# Design review: a minibinder against a DUF7683 protein

The target was a DUF7683 domain-containing protein from Streptomycetaceae, and the sequence used may be a single domain of it. The binder was a 70-residue miniprotein. All structures and binding changes described here came from a prediction model's assessment of each variant, and none was measured.

Target sequence: MPPDDLNMVWRISAFRGDHSLHSELPIGKDQLAKLREVVAPDPDDPWYMFSYPVPLDVWSKVNEILHCGPPDPDLEYFISGYAADR

Starting design: PPRLRRRRYEVGGYRFEPLVDAADPNRVFKITVRDDRDGFPLLPLFVDAPLDEAMARARAAADEAVARLQ

Predicted complex (target, then binder):
């Protein structure tokens, strides 16, 4: 579990075909809780600290939660979290 | 099919997770690291580097960031 004095930040990141980062959108804690039913984290990483691929075939549910619009099929999407500096 | 693949490495008391090219795991495009015990990635690094370089940079950044949190 993260220490209480660390701020967690979650994002959905999009990577181009050349593997460069295209964009990131923030994910709120309430949104992340809903995303657990769509993209489950590994059991040993309940706070998404590693990178988790988001398949395009679940995008209707992702869009309902994140309000992010349709996916770009040329991009590859991941959910991840990290501790932001205070 | 996925073009990036995540890998896991545990070295020197750290856990690393690079995202690598699925066809060439020695090309790393994102890497996180966390302490083996308390285990937070402090910030990801976005790179384009060989695995050993990416891991060294991630370890150095984690050491620096952990020092700042203490």
């Amino acid at each position: 579990m993260p220490p209480d004095d660390l701020n967690m930040v979650w994002r959905i990141s999009a990577f181009r075909g050349d593997h460069s980062l295209h964009s990131e959108l923030p994910i709120g804690k309430d949104q992340l809780a809903k995303l657990r039913e769509v993209v489950a984290p590994d059991p040993d990483d309940p706070w998404y600290m590693f990178s988790y691929p988001v398949p395009l075939d679940v995008w209707s549910k992702v869009n309902e939660i994140l309000h992010c619009g349709p996916p770009d099929p040329d991009l590859e999407y991941f959910i991840s979290g990290y501790a932001a500096d205070r | 099919p996925p073009r990036l693949r995540r890998r896991r490495y545990e070295v020197g008391g750290y856990r690393f997770e690079p995202l690598v090219d699925a066809a060439d795991p020695n090309r790393v495009f994102k890497i996180t690291v966390r302490d083996d015990r308390d285990g937070f990635p402090l910030l990801p690094l976005f790179v384009d580097a060989p695995l050993d370089e990416a891991m060294a940079r991630a370890r150095a950044a984690a050491d620096e960031a952990v020092a700042r949190l203490q």

The starting design lay against the target with its first, third and fourth strands and several loops. Binder L4 and L19 rested on target F15 and F78, while binder L4, D21 and F29 surrounded target H19. Binder R6, R8 and R34 formed salt bridges along an acidic target loop carrying D42, D44 and D45, and binder K30 hydrogen-bonded to target S51 and S80. The binder loop from F40 to F46 ran across target L6, M49, Y82, F15 and L21.

Each trial mutated the best design so far, called the parent sequence, and was judged against it.

## The binder's strands and neighbouring loops

Trial 1, L4Y+F40R, gave what was predicted to be a far worse binder. L4, on the binder's first strand, had nestled among target F15, H19 and F78, with its backbone hydrogen-bonded to target E76. Binder F40 had leaned on target L6. The variant could not be placed reliably, so its contacts were unknown. Tyrosine may have crowded the leucine site, or arginine may have suited a nonpolar neighbour poorly, but the trial did not separate the two.

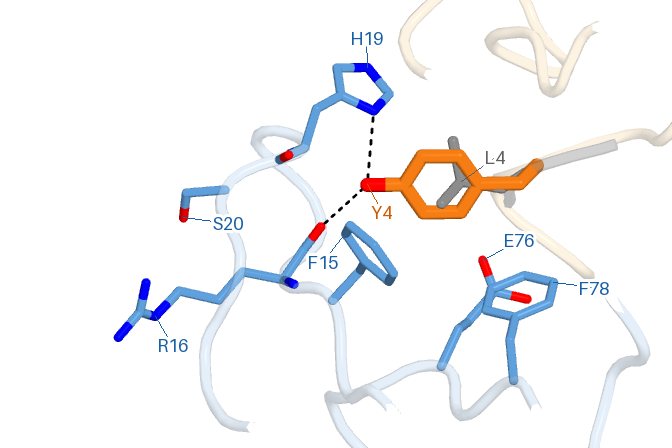
L4Y among target F15, H19, E76 and F78, with the old side chain gray, the new one orange and target residues blue. In every panel, a dashed line is a polar contact in that particular model; the text follows the consensus of the predictions, so the two can differ.

In trial 2, our model estimated that D21Q greatly diminished binding. D21, on the binder's third strand, had lain against target H19 and hydrogen-bonded to it. With glutamine, no dependable arrangement of the complex emerged. Glutamine can still form hydrogen bonds, so the shorter reach or negative charge of aspartate may have been what mattered.

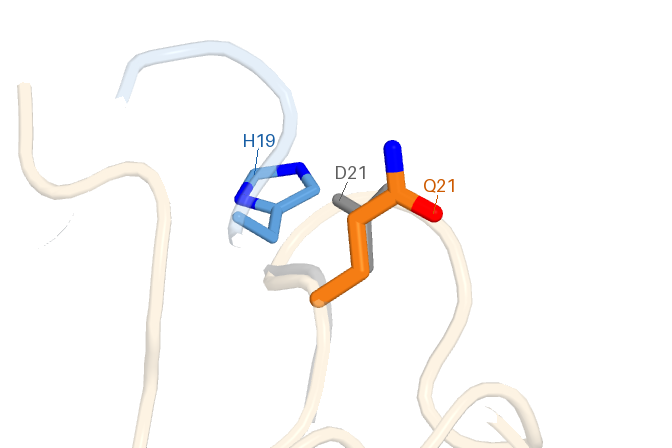
D21Q beside target H19.

For binding to the target, L4P in trial 3 was predicted to be highly detrimental. The binder's position became uncertain. Proline lacks a backbone NH, fits poorly within most strands and cannot reach as far as leucine. It could therefore have disturbed both the backbone bond to target E76 and the packing against target F15, H19 and F78.

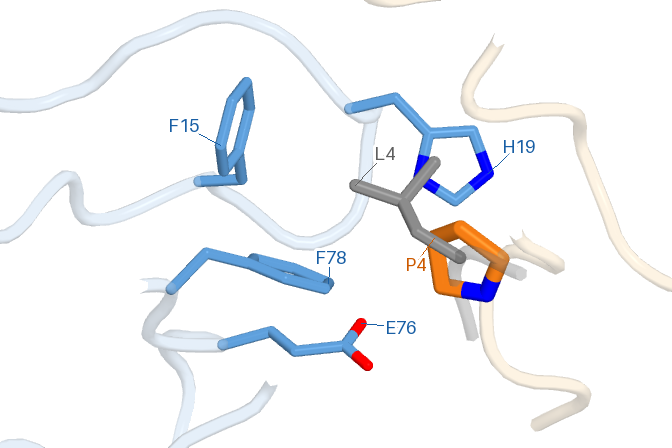
L4P overlaid on the parent's pose, near target F15, H19, E76 and F78.

The binder with R8D, in trial 4, was predicted to fall far short of the parent sequence. From a binder loop, R8 had formed salt bridges with target D42 and D44 and rested against target F50. The variant had no trustworthy placement. Repulsion was a plausible cause, since the mutation put a negative charge where a positive one had faced the acidic loop.

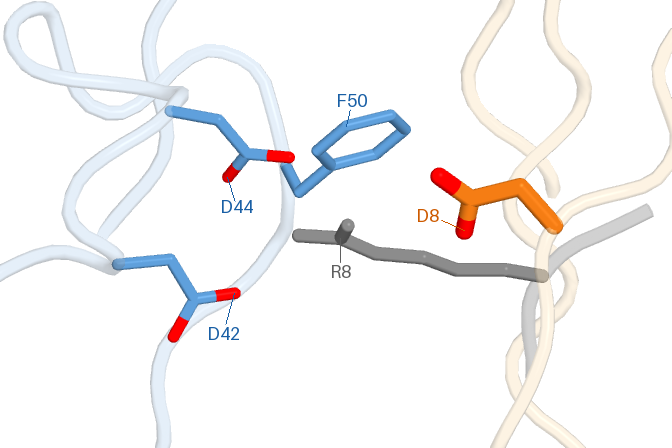
R8D overlaid on the parent's pose, near target D42, D44 and F50.

Trial 5, R3S+F46E, was computed to yield a much weaker binder. Binder R3 had hydrogen-bonded to the backbone of target D74 and, through its own backbone, to target E76. Binder F46, in another loop, had covered target F15 and L21. No new contacts could be assigned with confidence. Burying glutamate against those nonpolar residues would probably be costly, although shortening the arginine may also have contributed.

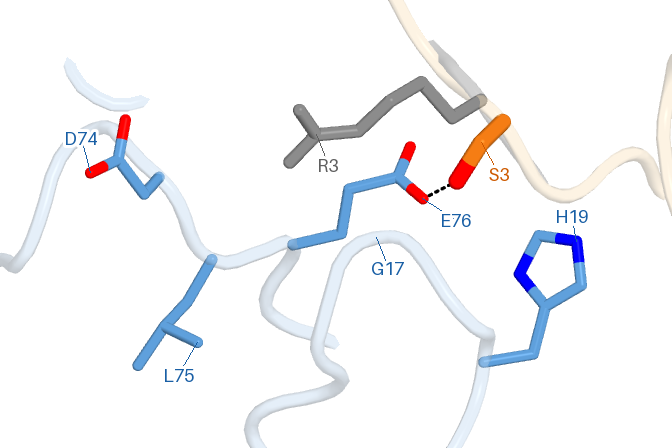
R3S near target G17, D74 and E76.

In trial 6, the model estimated that K30M+F40L sharply reduced binding. K30, on the binder's fourth strand, had hydrogen-bonded to target S51 and S80. Methionine has a similar shape but lacks the amino group that donates such bonds. Leucine at binder position 40 stayed nonpolar while offering less surface to target L6. The complex was too uncertain to show whether one change or both were responsible.

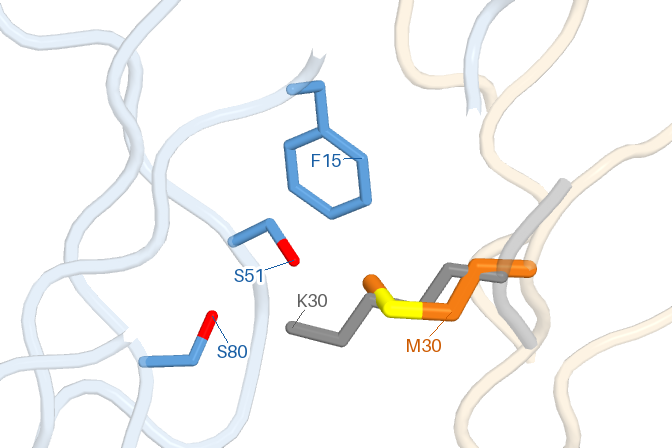
K30M beside target F15, S51 and S80.

For target binding, F29H+F40E in trial 7 was modelled as strongly unfavorable. The binder's fourth-strand F29 had touched target H19, and its F40 had touched target L6. Both phenylalanines became polar residues, and the model found no convincing fit. Loss of hydrophobic contact was a reasonable explanation, but it could not be pinned on either position.

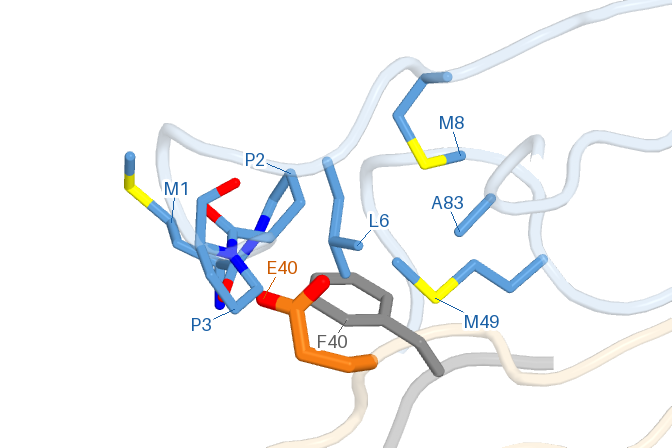
F40E overlaid on the parent's pose, near target P2, P3, L6, M8 and M49.

The binder with L4R, in trial 8, was expected to underperform the parent sequence by a wide margin. A long, charged side chain replaced the leucine among target F15, H19 and F78, and the binding geometry was left unresolved. Together with the tyrosine and proline variants, this suggested a site suited to a medium-sized, nonpolar residue that is comfortable in a strand. The starting design remained the parent sequence.

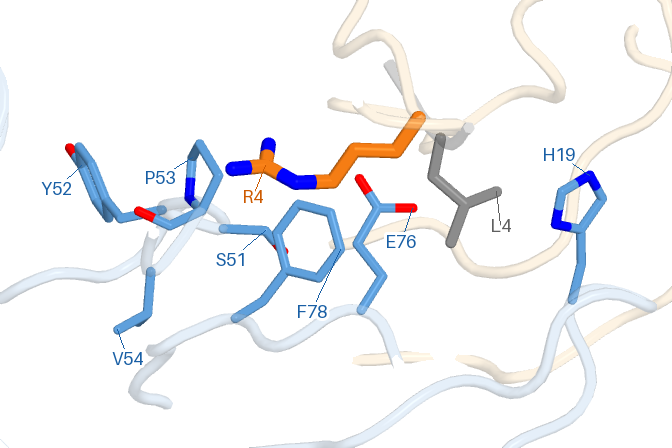
L4R overlaid on the parent's pose, near target H19, Y52, E76 and F78.

## Around target F15, L21 and F50

Trial 9, F29A+F46Y, produced a better binder by prediction. Binder Y46 kept the ring contacts with target F15 and L21 and also reached target E24, lying against it and forming a hydrogen bond. Tyrosine plausibly suited this spot because its ring could cover the nonpolar patch while its hydroxyl met the acid at the edge.

Binder A29 still touched target H19 despite its small size. Nearby, binder R27 gained contact with target H19 and a hydrogen bond to the backbone of target D18, perhaps using room the phenylalanine had vacated. Binder E17 lost its hydrogen bond to the backbone of target S51. Neither mutation was tested alone, and both were carried forward in the new parent sequence.

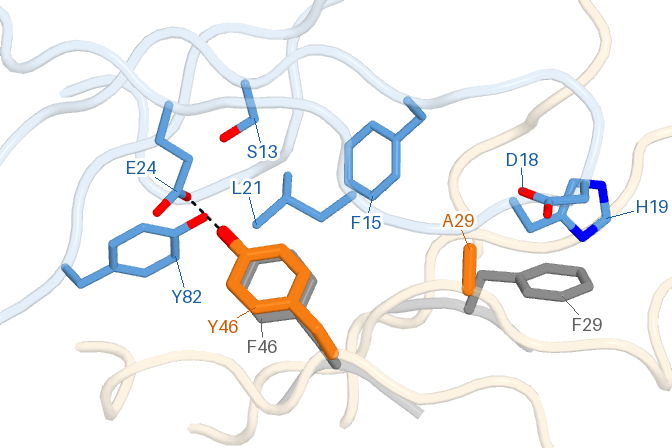
F29A+F46Y with target F15, D18, H19, L21 and E24.

In trial 10, our model estimated that R6W+Y46M severely weakened binding. R6, on the binder's first strand, had paired with target D42, lain along target F50 and Y52, and hydrogen-bonded to the backbone of target S51. Tryptophan could not supply the charge, and methionine at binder position 46 had no hydroxyl for target E24. Either loss might have accounted for the result, and the variant gave no reliable structure to inspect.

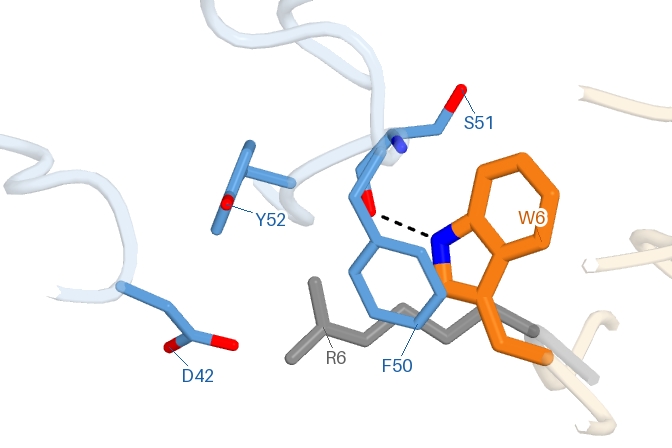
R6W beside target D42, F50, S51 and Y52.

For binding, R7F+R8F in trial 11 was predicted to be very damaging. In this parent, binder R7 only grazed target F50, and binder R8 rested on it without the salt bridges seen at the start. Phenylalanines might seem good partners for that ring, yet the model could not settle on a placement. As with R8D, positive charge had been removed near the acidic target loop, which may have mattered even without a direct ion pair.

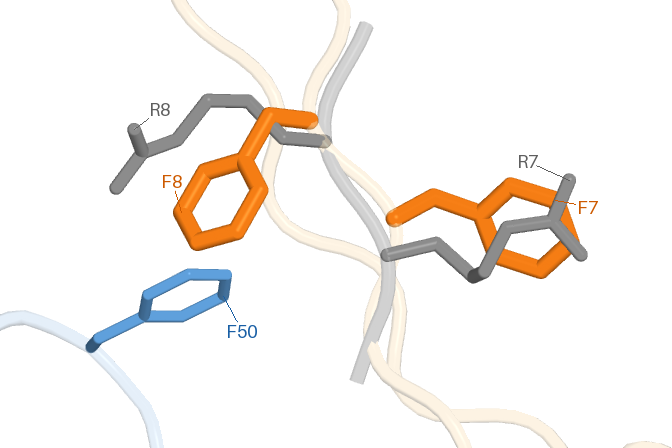
R7F+R8F overlaid on the parent's pose, beside target F50.

The binder with Y46R, in trial 12, was computed to trail far behind the parent sequence. Binder R46 formed a salt bridge with target E24 and still touched target L21, but it lost target F15 and came close to the positive charge of target R11. Contacts gained elsewhere, including a salt bridge from binder R15 to target D44, did not compensate. Lost aromatic packing and charge repulsion probably outweighed the new ion pairs.

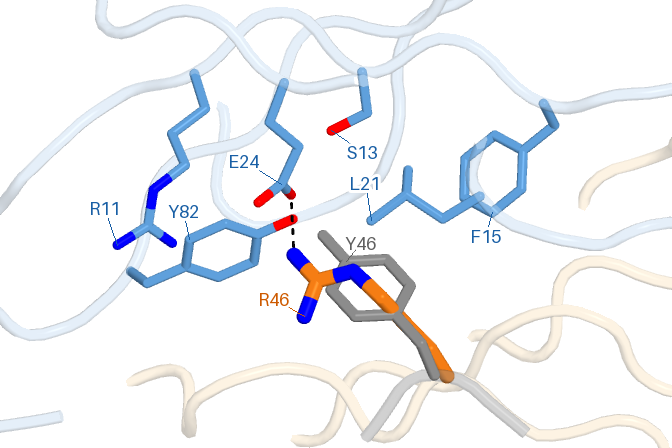
Y46R among target R11, F15, L21 and E24.

## The target's C-terminal segment and adjacent strands

Trial 13, P41G+L43M, gave a binder predicted to be stronger. In the parent's loop, P41 had only brushed target A83, and binder L43 had no consistent partner. Binder G41 now made a backbone-to-backbone hydrogen bond with target A83, and binder M43 settled against target Y82. Binder F40 also gained contact with target M8 and W47, as did binder R6 with target S51.

Glycine supplies the backbone NH and conformational freedom that proline lacks, while flexible methionine often fits well against aromatic rings. Together they may have let the loop follow the target strand more closely. Their separate contributions were unknown, and both joined F29A+F46Y in the parent sequence.

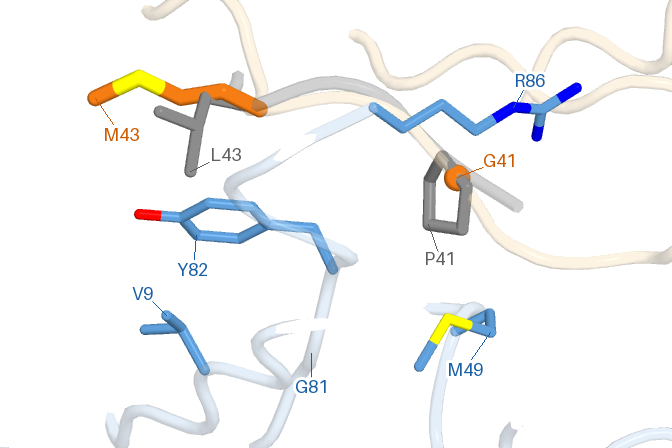
P41G+L43M near target M49, G81, Y82 and R86.

In trial 14, the model estimated that Y46W diminished binding. Binder W46 retained the packing against target F15 and L21 but lost both the contact and the hydrogen bond with target E24. Elsewhere, binder D38 lost a salt bridge to target R86, while binder R15 gained one to target D44. The setback was milder than with arginine, consistent with an aromatic ring doing part of the job here and the tyrosine hydroxyl adding to it.

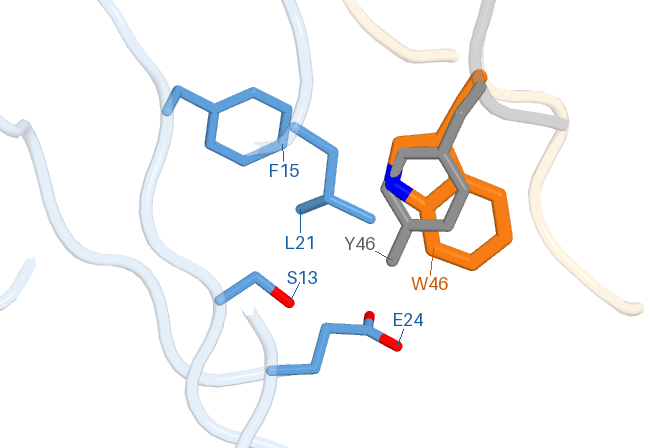
Y46W beside target S13, F15, L21 and E24.

For binding to the target, K30Y in trial 15 was computed to be severely detrimental. Like the lysine, binder Y30 touched target F15 and hydrogen-bonded to target S80, but it exchanged the bond to target S51 for one to target R11. Binder L19 lost contact with target F15, binder F40 with target M8, and binder D38 no longer paired with target R86. Despite gains along the acidic target loop, the bulky ring may have unsettled the surrounding fit. Neither tyrosine nor the earlier methionine offered lysine's charged tip between the target serines.

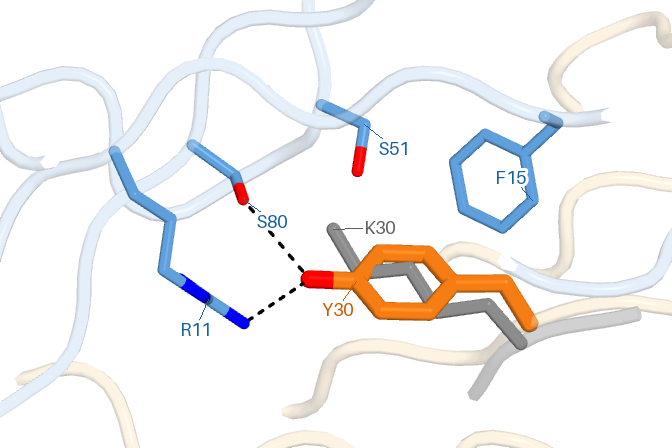
K30Y among target R11, F15, S51 and S80.

The binder with R3N, in trial 16, was predicted to roughly match the parent sequence, and the mutation was not kept. Binder R3 had touched target G17 and hydrogen-bonded with target D74 and E76, whereas N3 only skimmed target E76. Binder P1 picked up contact with target D74, and binder P2 with target F15 and R16, possibly offsetting the loss.

Binder Y46 also packed less against target E24, and binder D21 lost its hydrogen bond to target H19. Loss of that bond alone therefore seemed insufficient to explain D21Q. The tolerance at binder position 3 also cast suspicion on F46E in trial 5, although serine need not behave like asparagine.

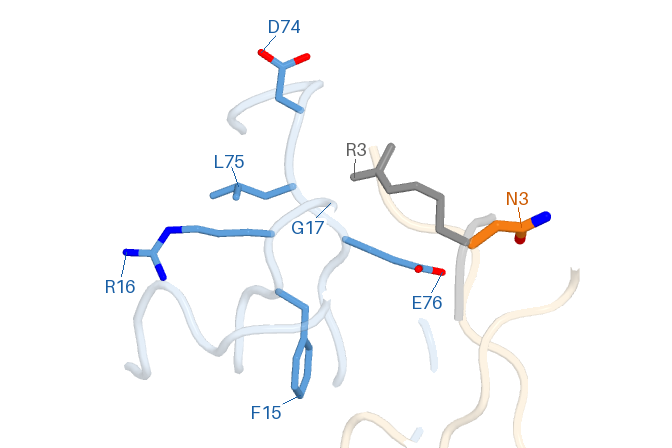
R3N near target F15, R16, G17, D74 and E76.

Trial 17, A65V, yielded what the model expected to be a better binder. A65, on the binder's helix, had scarcely reached R86, the last residue of the target sequence. Binder V65 sat against it, while binder R6 lost its packing with target S51. Valine's extra methyl groups probably filled a small gap beside the arginine, whose side chain offers nonpolar surface as well as charge. The mutation was kept.

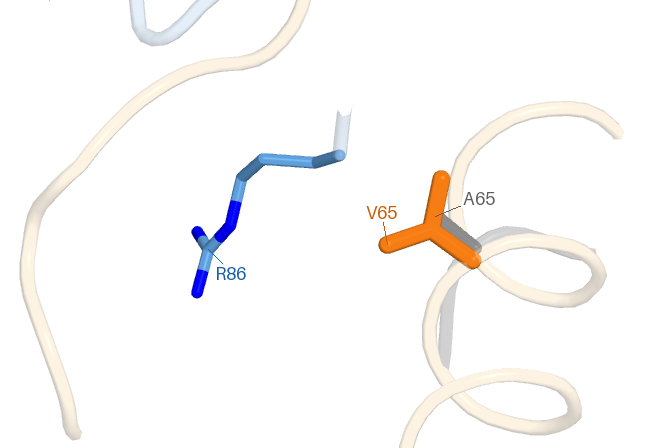
A65V beside target R86.

## The interface as a whole

The best design carried F29A+P41G+L43M+F46Y+A65V. It was predicted to bind far better than the starting design, and its interface was modelled with confidence.

Final design: PPRLRRRRYEVGGYRFEPLVDAADPNRVAKITVRDDRDGFGLMPLYVDAPLDEAMARARAAADEVVARLQ

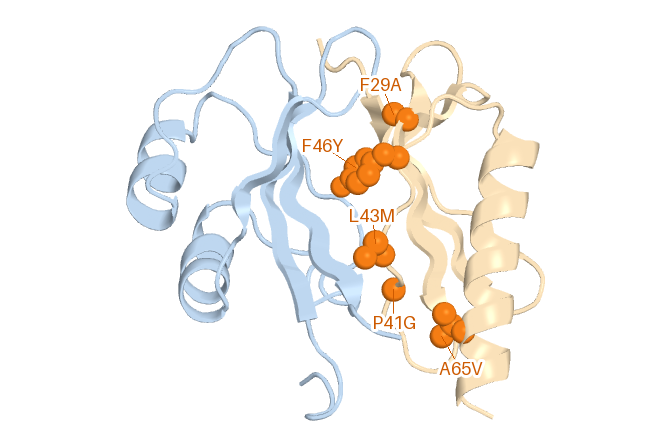
The final complex, with the target pale blue, the binder pale orange and the side chains that differ from the start as orange spheres.

On the binder's strands, the predictions favored leucine at position 4 against target F15, H19 and F78, aspartate at 21 beside target H19, and lysine at 30 between target S51 and S80. They also favored positive charge facing target D42, D44 and D45, supplied by binder R6, R8 and R34. Of those arginines, only R8 was mutated alone. Binder R34 and L19 made contacts in both the starting and final designs but were never varied.

Around that core, the predictions favored tyrosine at binder position 46, with a ring for target F15 and L21 and a hydroxyl for target E24, and valine at binder position 65 against target R86. Binder G41 and M43 were favored as a pair, offering an accessible backbone to target A83 and a pliable nonpolar side chain to target Y82. Alanine sufficed at binder position 29 alongside Y46, and position 3 tolerated asparagine.

The predictions argued against proline or arginine at binder position 4, an acid at 8, glutamine at 21, tyrosine at 30, and arginine or tryptophan at 46. Replacing binder F40, or trading the arginines near the acidic loop for aromatics, also looked risky, though that evidence came only from paired mutations. New salt bridges did not improve predicted binding when they came at the expense of packing against target F15.